Side-chain changes in a minibinder against RimP

The binder covered a surface of the ribosome maturation factor RimP that runs from a partly hydrophobic helix, across an exposed strand edge and its adjoining loop, to the C-terminal tail. All structures and binding outcomes described here were computed, and none was measured.

Target sequence: MIKRQEIEDLIAEQLEGTDQFLVELTINEANKIQVFLDSDSQLTITDCIKVSRQIESNLDREEDDFELNVSSAGLDLPLRKQRQYKKHLNKLMKIKTNNDETLLLRMDKVNDKSIEGIPLKKNKNAKKGAKKQFIELERVEIPFSSIIEGKIEVVF

Starting minibinder: MRKRFEYEIEFYGNTFELEFLEDGDTIWAMVNLGGPYIVSADSVEEVVEIIRNALDRILRRRREQ

The starting design served as the first working design, against which mutants were compared. Its sheet faced the target helix around I45, its edge strand paired with target S72, and its helix lay beside target D76 and F156. Every change refers to a binder residue.

R2I+W28R+A29V+P36Q was predicted to impair binding severely. Binder W28 had covered target I45, C48, I49, S52 and V70, whereas arginine reached only I45 and I49. A flexible, charged side chain is probably a poor substitute for a broad ring on this largely nonpolar patch. Binder Q36 also lost the proline's contact with target L43.

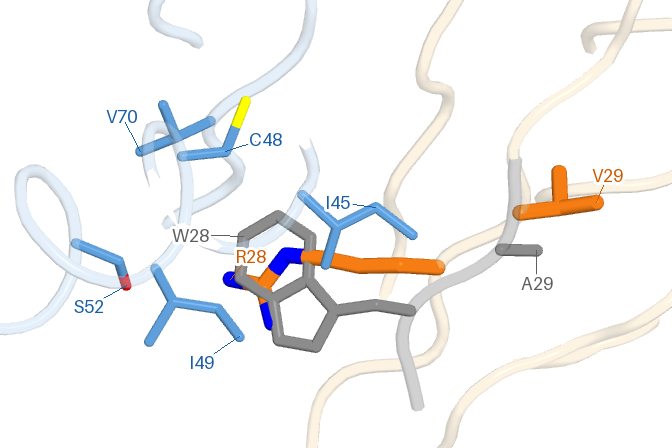
W28R and A29V beside target I45, C48, I49, S52 and V70, with old side chains gray, new ones orange and target residues blue. These views use one predicted model apiece and draw its polar contacts as dashes; the description keeps to bonds found in a majority of the models.

For D23M+W28I+A29Y+P36V, predicted affinity was much lower. The mutant could not be placed reliably on RimP, so its contacts were unknown. It lacked both the tryptophan and the aspartate that had formed a salt bridge with target R53, and either loss could have mattered.

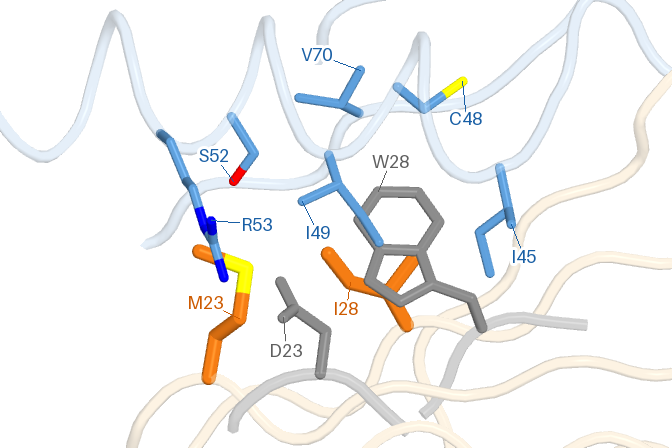
W28I and D23M near target I45, C48, I49, S52, R53 and V70.

R2H+R4H+I38A+R62K was predicted to diminish binding sharply. Binder A38 kept the backbone hydrogen bonds to target S72 but lost the isoleucine's side-chain contacts with target L43, T44, I45, C48 and S72. The methyl group presumably left this site underfilled, and a new salt bridge from binder K62 to target E153 did not compensate.

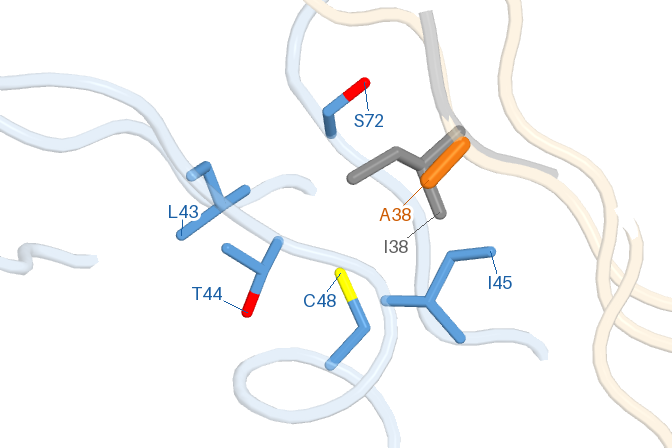
I38A with target L43, T44, I45, C48 and S72.

Predicted affinity was far lower with A29W+L33I+G34W+A54R. Binder W34 lay against target I152, V154 and V155, and binder R54 paired with target D76. However, the backbone hydrogen bond from position 34 to target K91 disappeared, as did the contact between binder I58 and target F156. These exchanges did not clearly explain so large a drop.

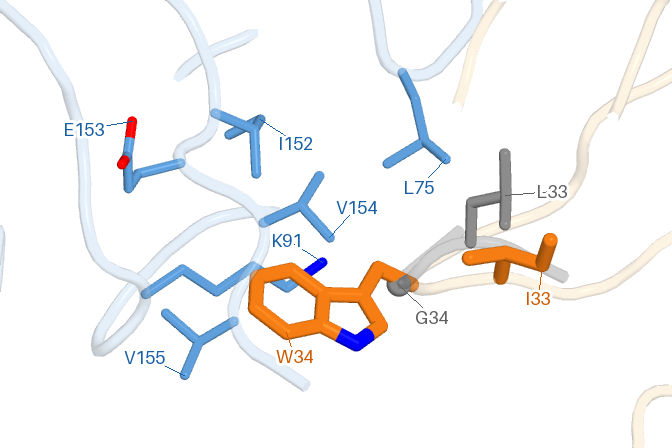
G34W and L33I near target L75, K91 and I152 to V155.

F16V+W28M+I38S was predicted to impair binding greatly. No dependable binding position emerged. Binder F16, which had touched target F156, shrank together with both large residues facing the target helix, probably removing too much nonpolar surface at once.

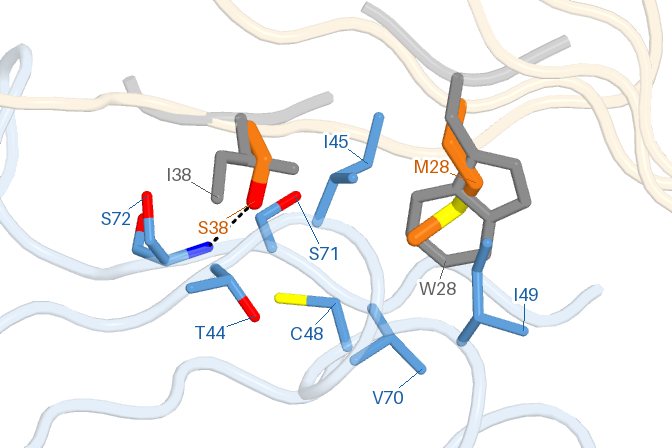
I38S and W28M beside target T44, I45, C48, I49 and V70 to S72.

G34A+I38L+V39T had lower predicted affinity. Leucine retained most of the contacts of binder I38 but missed target C48, while binder T39 added a hydrogen bond to target S71. Since leucine and isoleucine are the same size, the result suggested that shape matters here, although binder P36 also lost contact with target L43.

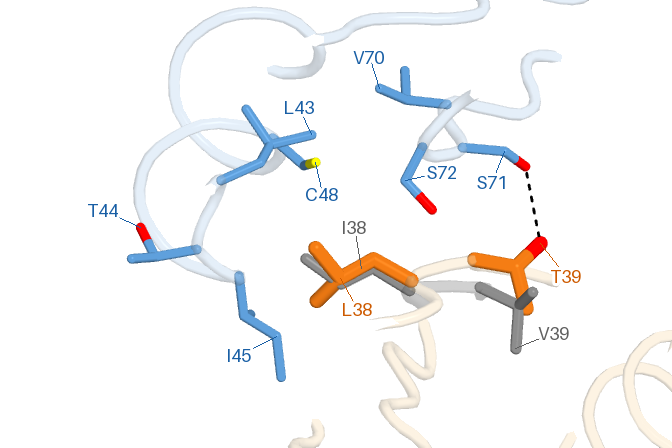
I38L and V39T with target L43 to I45, C48 and V70 to S72.

D23E+P36K+I58R+R61K was predicted to diminish binding. Binder E23 preserved the salt bridge to target R53. Binder R58 hydrogen-bonded to the target backbone at G74, L75 and I152, but gave up the isoleucine's contacts with target D76 and F156 and brought positive charge near target K151, a likely cost. Binder K61 kept none of the arginine's contacts with target D76 and K151.

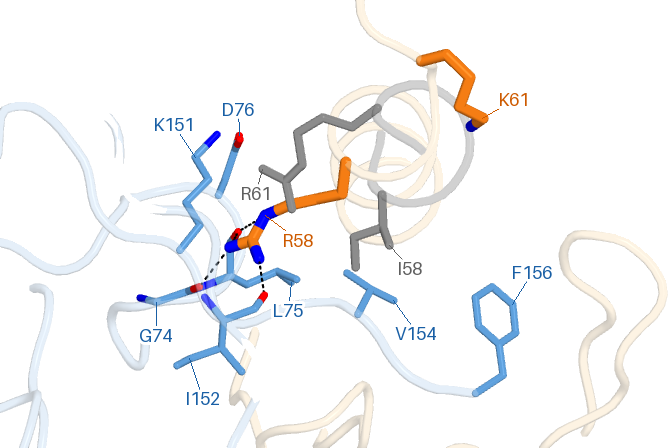
I58R and R61K near target G74 to D76, K151, I152, V154 and F156.

With W28F+M30L+I38R+I58T, predicted affinity was substantially lower, and the modelled placement was too uncertain to interpret. Putting a charge where binder I38 had met nonpolar target side chains was a plausible cause, but the other changes could not be excluded.

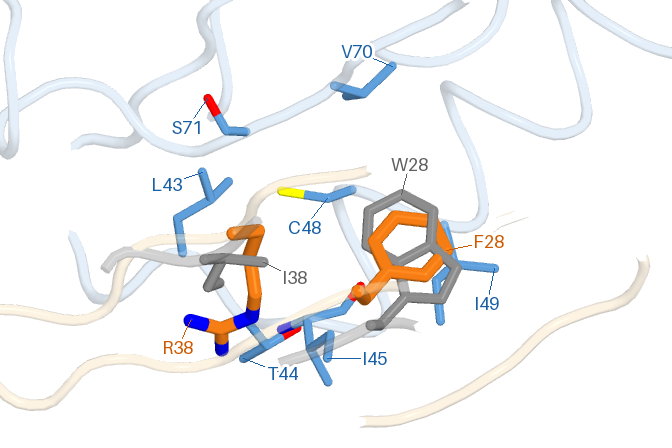
I38R and W28F beside target L43 to I45, C48, I49, V70 and S71.

F20I+G34E+I58L was predicted to improve binding. Binder E34 kept the backbone hydrogen bond to target K91 and added a bond to the backbone of target V155, while binder F11 came against target F156. Binder L58 retained only target V154 among the isoleucine's partners, and position 20 stayed out of the interface. The new contacts with the tail may have accounted for the gain. This mutant became the working design.

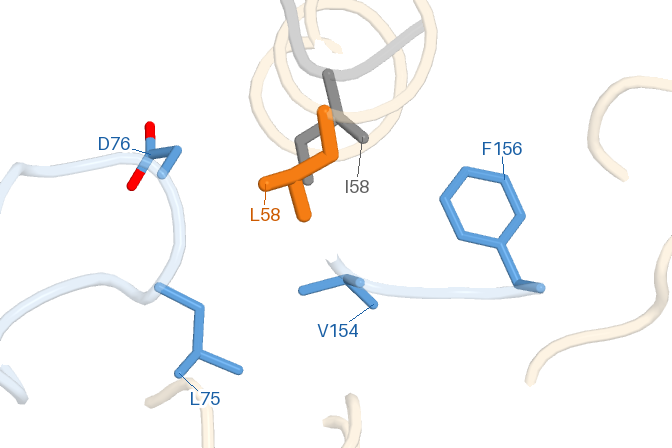
I58L with target L75, D76, V154 and F156.

Predicted affinity was lower for R2I+E19Y+W28F+P36H. Binder F28 still covered target I45, C48 and I49 but fell short of S52 and V70, suggesting that the site needs the larger tryptophan ring. Binder Y19 only grazed target I45, which the glutamate had rested against.

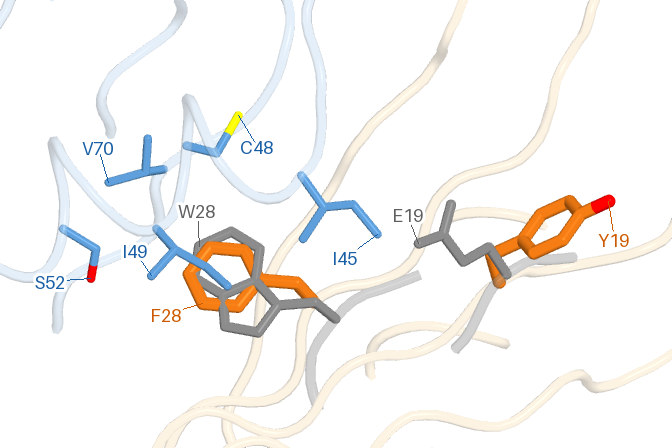
W28F and E19Y near target I45, C48, I49, S52 and V70.

E34L+I38V+E64F was predicted to impair binding. Binder L34 traded the hydrogen bonds to target K91 and V155 for nonpolar contact with target I152 and V154. Binder V38, one carbon shorter than isoleucine, no longer reached target L43 or T44. Both losses probably counted, whereas position 64 remained away from RimP.

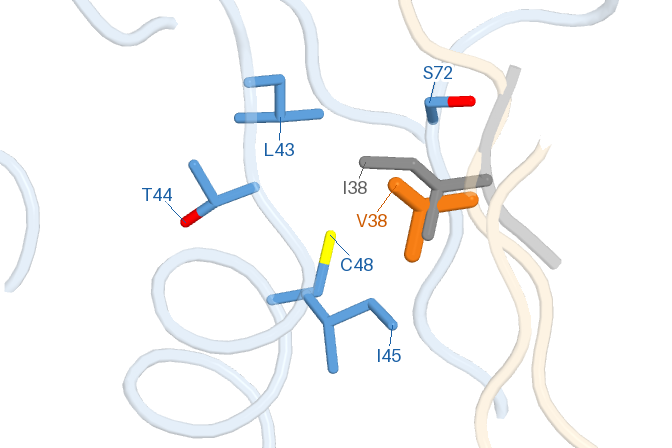
I38V with target L43, T44, I45, C48 and S72.

G35Q+S40Q+A54L+R62Q was predicted to boost binding. Small residues that had scarcely reached RimP gave way to longer ones. Binder Q35 lay against target L75 and hydrogen-bonded to target K87, binder Q40 met target N69 and bonded to the V70 backbone, and binder L54 covered target L75 and D76. Binder Q62 kept a bond to the target F156 backbone. The broader coverage apparently outweighed the loss of binder E34's hydrogen bonds, and all the changes entered the working design.

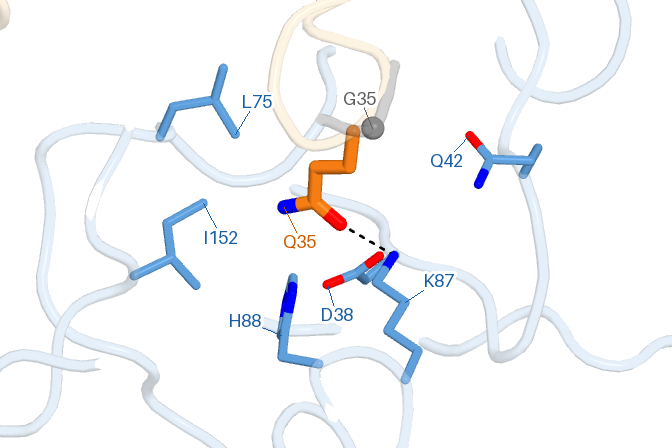
G35Q among target D38, Q42, L75, K87, H88 and I152.

E19K+I38A+L55R+L59I gave much lower predicted affinity. Alanine at binder position 38 again preserved strand pairing without the side-chain contacts. Binder K19 left target I45 and binder R55 left target F156, so nonpolar contact was lost at both ends of the interface, a likely reason for the large decline.

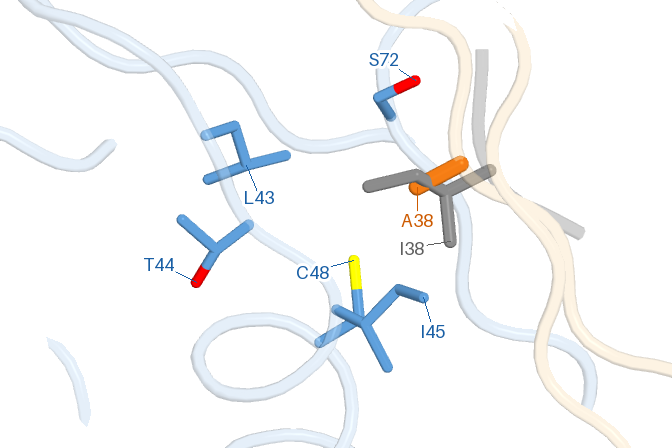
I38A beside target L43, T44, I45, C48 and S72.

Predicted affinity was higher with R2M+L21I+E34R+L59K. Binder E34 had by then been resting only against target V154. Arginine instead hydrogen-bonded to target H88 and the backbone of target L92 and E153, despite the like charge of target K91. Binder M2 kept contact with target I49 without positive charge near target R53, and binder K59 stayed against target F156 while bonding to its backbone. The added hydrogen bonds probably helped, though no change was tested alone. The mutant was carried forward as the working design.

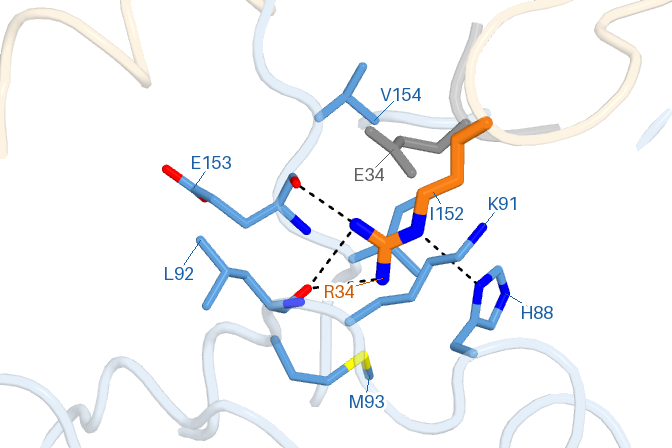
E34R with target H88, K91 to M93 and I152 to V154.

L33N+Q40N+L54E+R61K was predicted to diminish binding. The binder shifted on RimP. Its shorter N40 lost target N69 and V70, its N33 left target L75, and its K61 lacked the arginine's bond to the target I152 backbone. Binder E54 lost contact with target D76, perhaps through charge repulsion, and binder R34 lost its bonds to target H88 and L92.

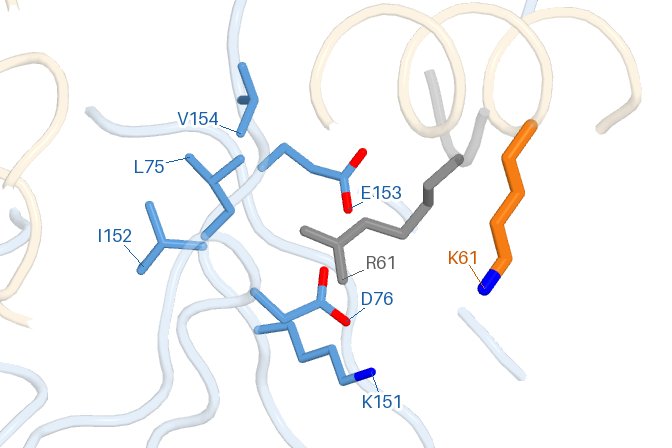
R61K near target L75, D76 and K151 to V154.

A29P+Y37F+L58Y was predicted to impair binding strongly. Binder Y58 bonded to the target L75 backbone but lost the leucine's contacts with target D76 and F156, and binder F37 no longer touched target G74. Proline at position 29 may also have disturbed the binder's sheet, since it lacks a backbone hydrogen-bond donor.

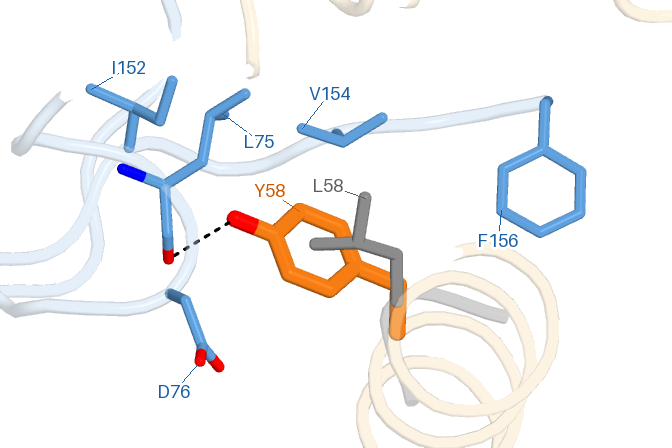
L58Y with target L75, D76, I152, V154 and F156.

The best design overall carried F20I+G34E+I58L, then G35Q+S40Q+A54L+R62Q, then R2M+L21I+E34R+L59K. Its interface was modelled with confidence, and its predicted affinity was far higher than that of the starting design.

Final minibinder: MMKRFEYEIEFYGNTFELEIIEDGDTIWAMVNLRQPYIVQADSVEEVVEIIRNLLDRLKRRQREQ

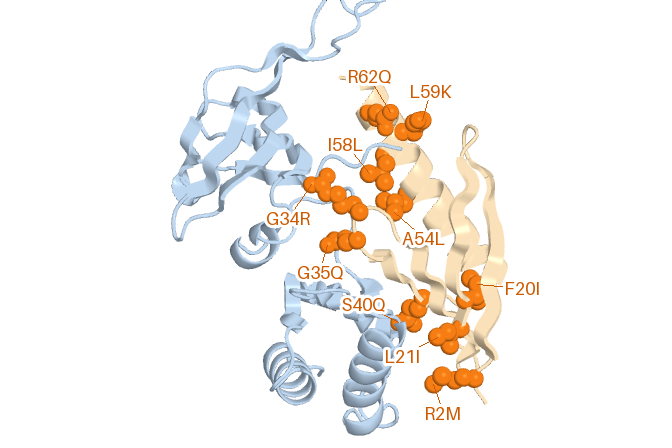
The whole final complex, with RimP pale blue, the binder pale orange and side chains that differ from the start as orange spheres.

Overall, the predictions favored tryptophan at binder position 28 and isoleucine at 38 against the target patch around I45 and C48, with the backbone at 38 paired to target S72. Every mutant replacing either residue fared worse, though always alongside other changes. Target L75 and F156 were best served by nonpolar neighbors, including binder L54, L55, L58 and F16. Around the rim, the predictions favored long hydrogen-bonding side chains, namely binder R34, Q35, Q40, K59 and R61, with binder D23 and R57 opposite target R53 and D76. They argued against shrinking or reshaping residues 28 and 38, placing charge at 28, 38, 55 or 58, and adding new contacts at the expense of these central ones.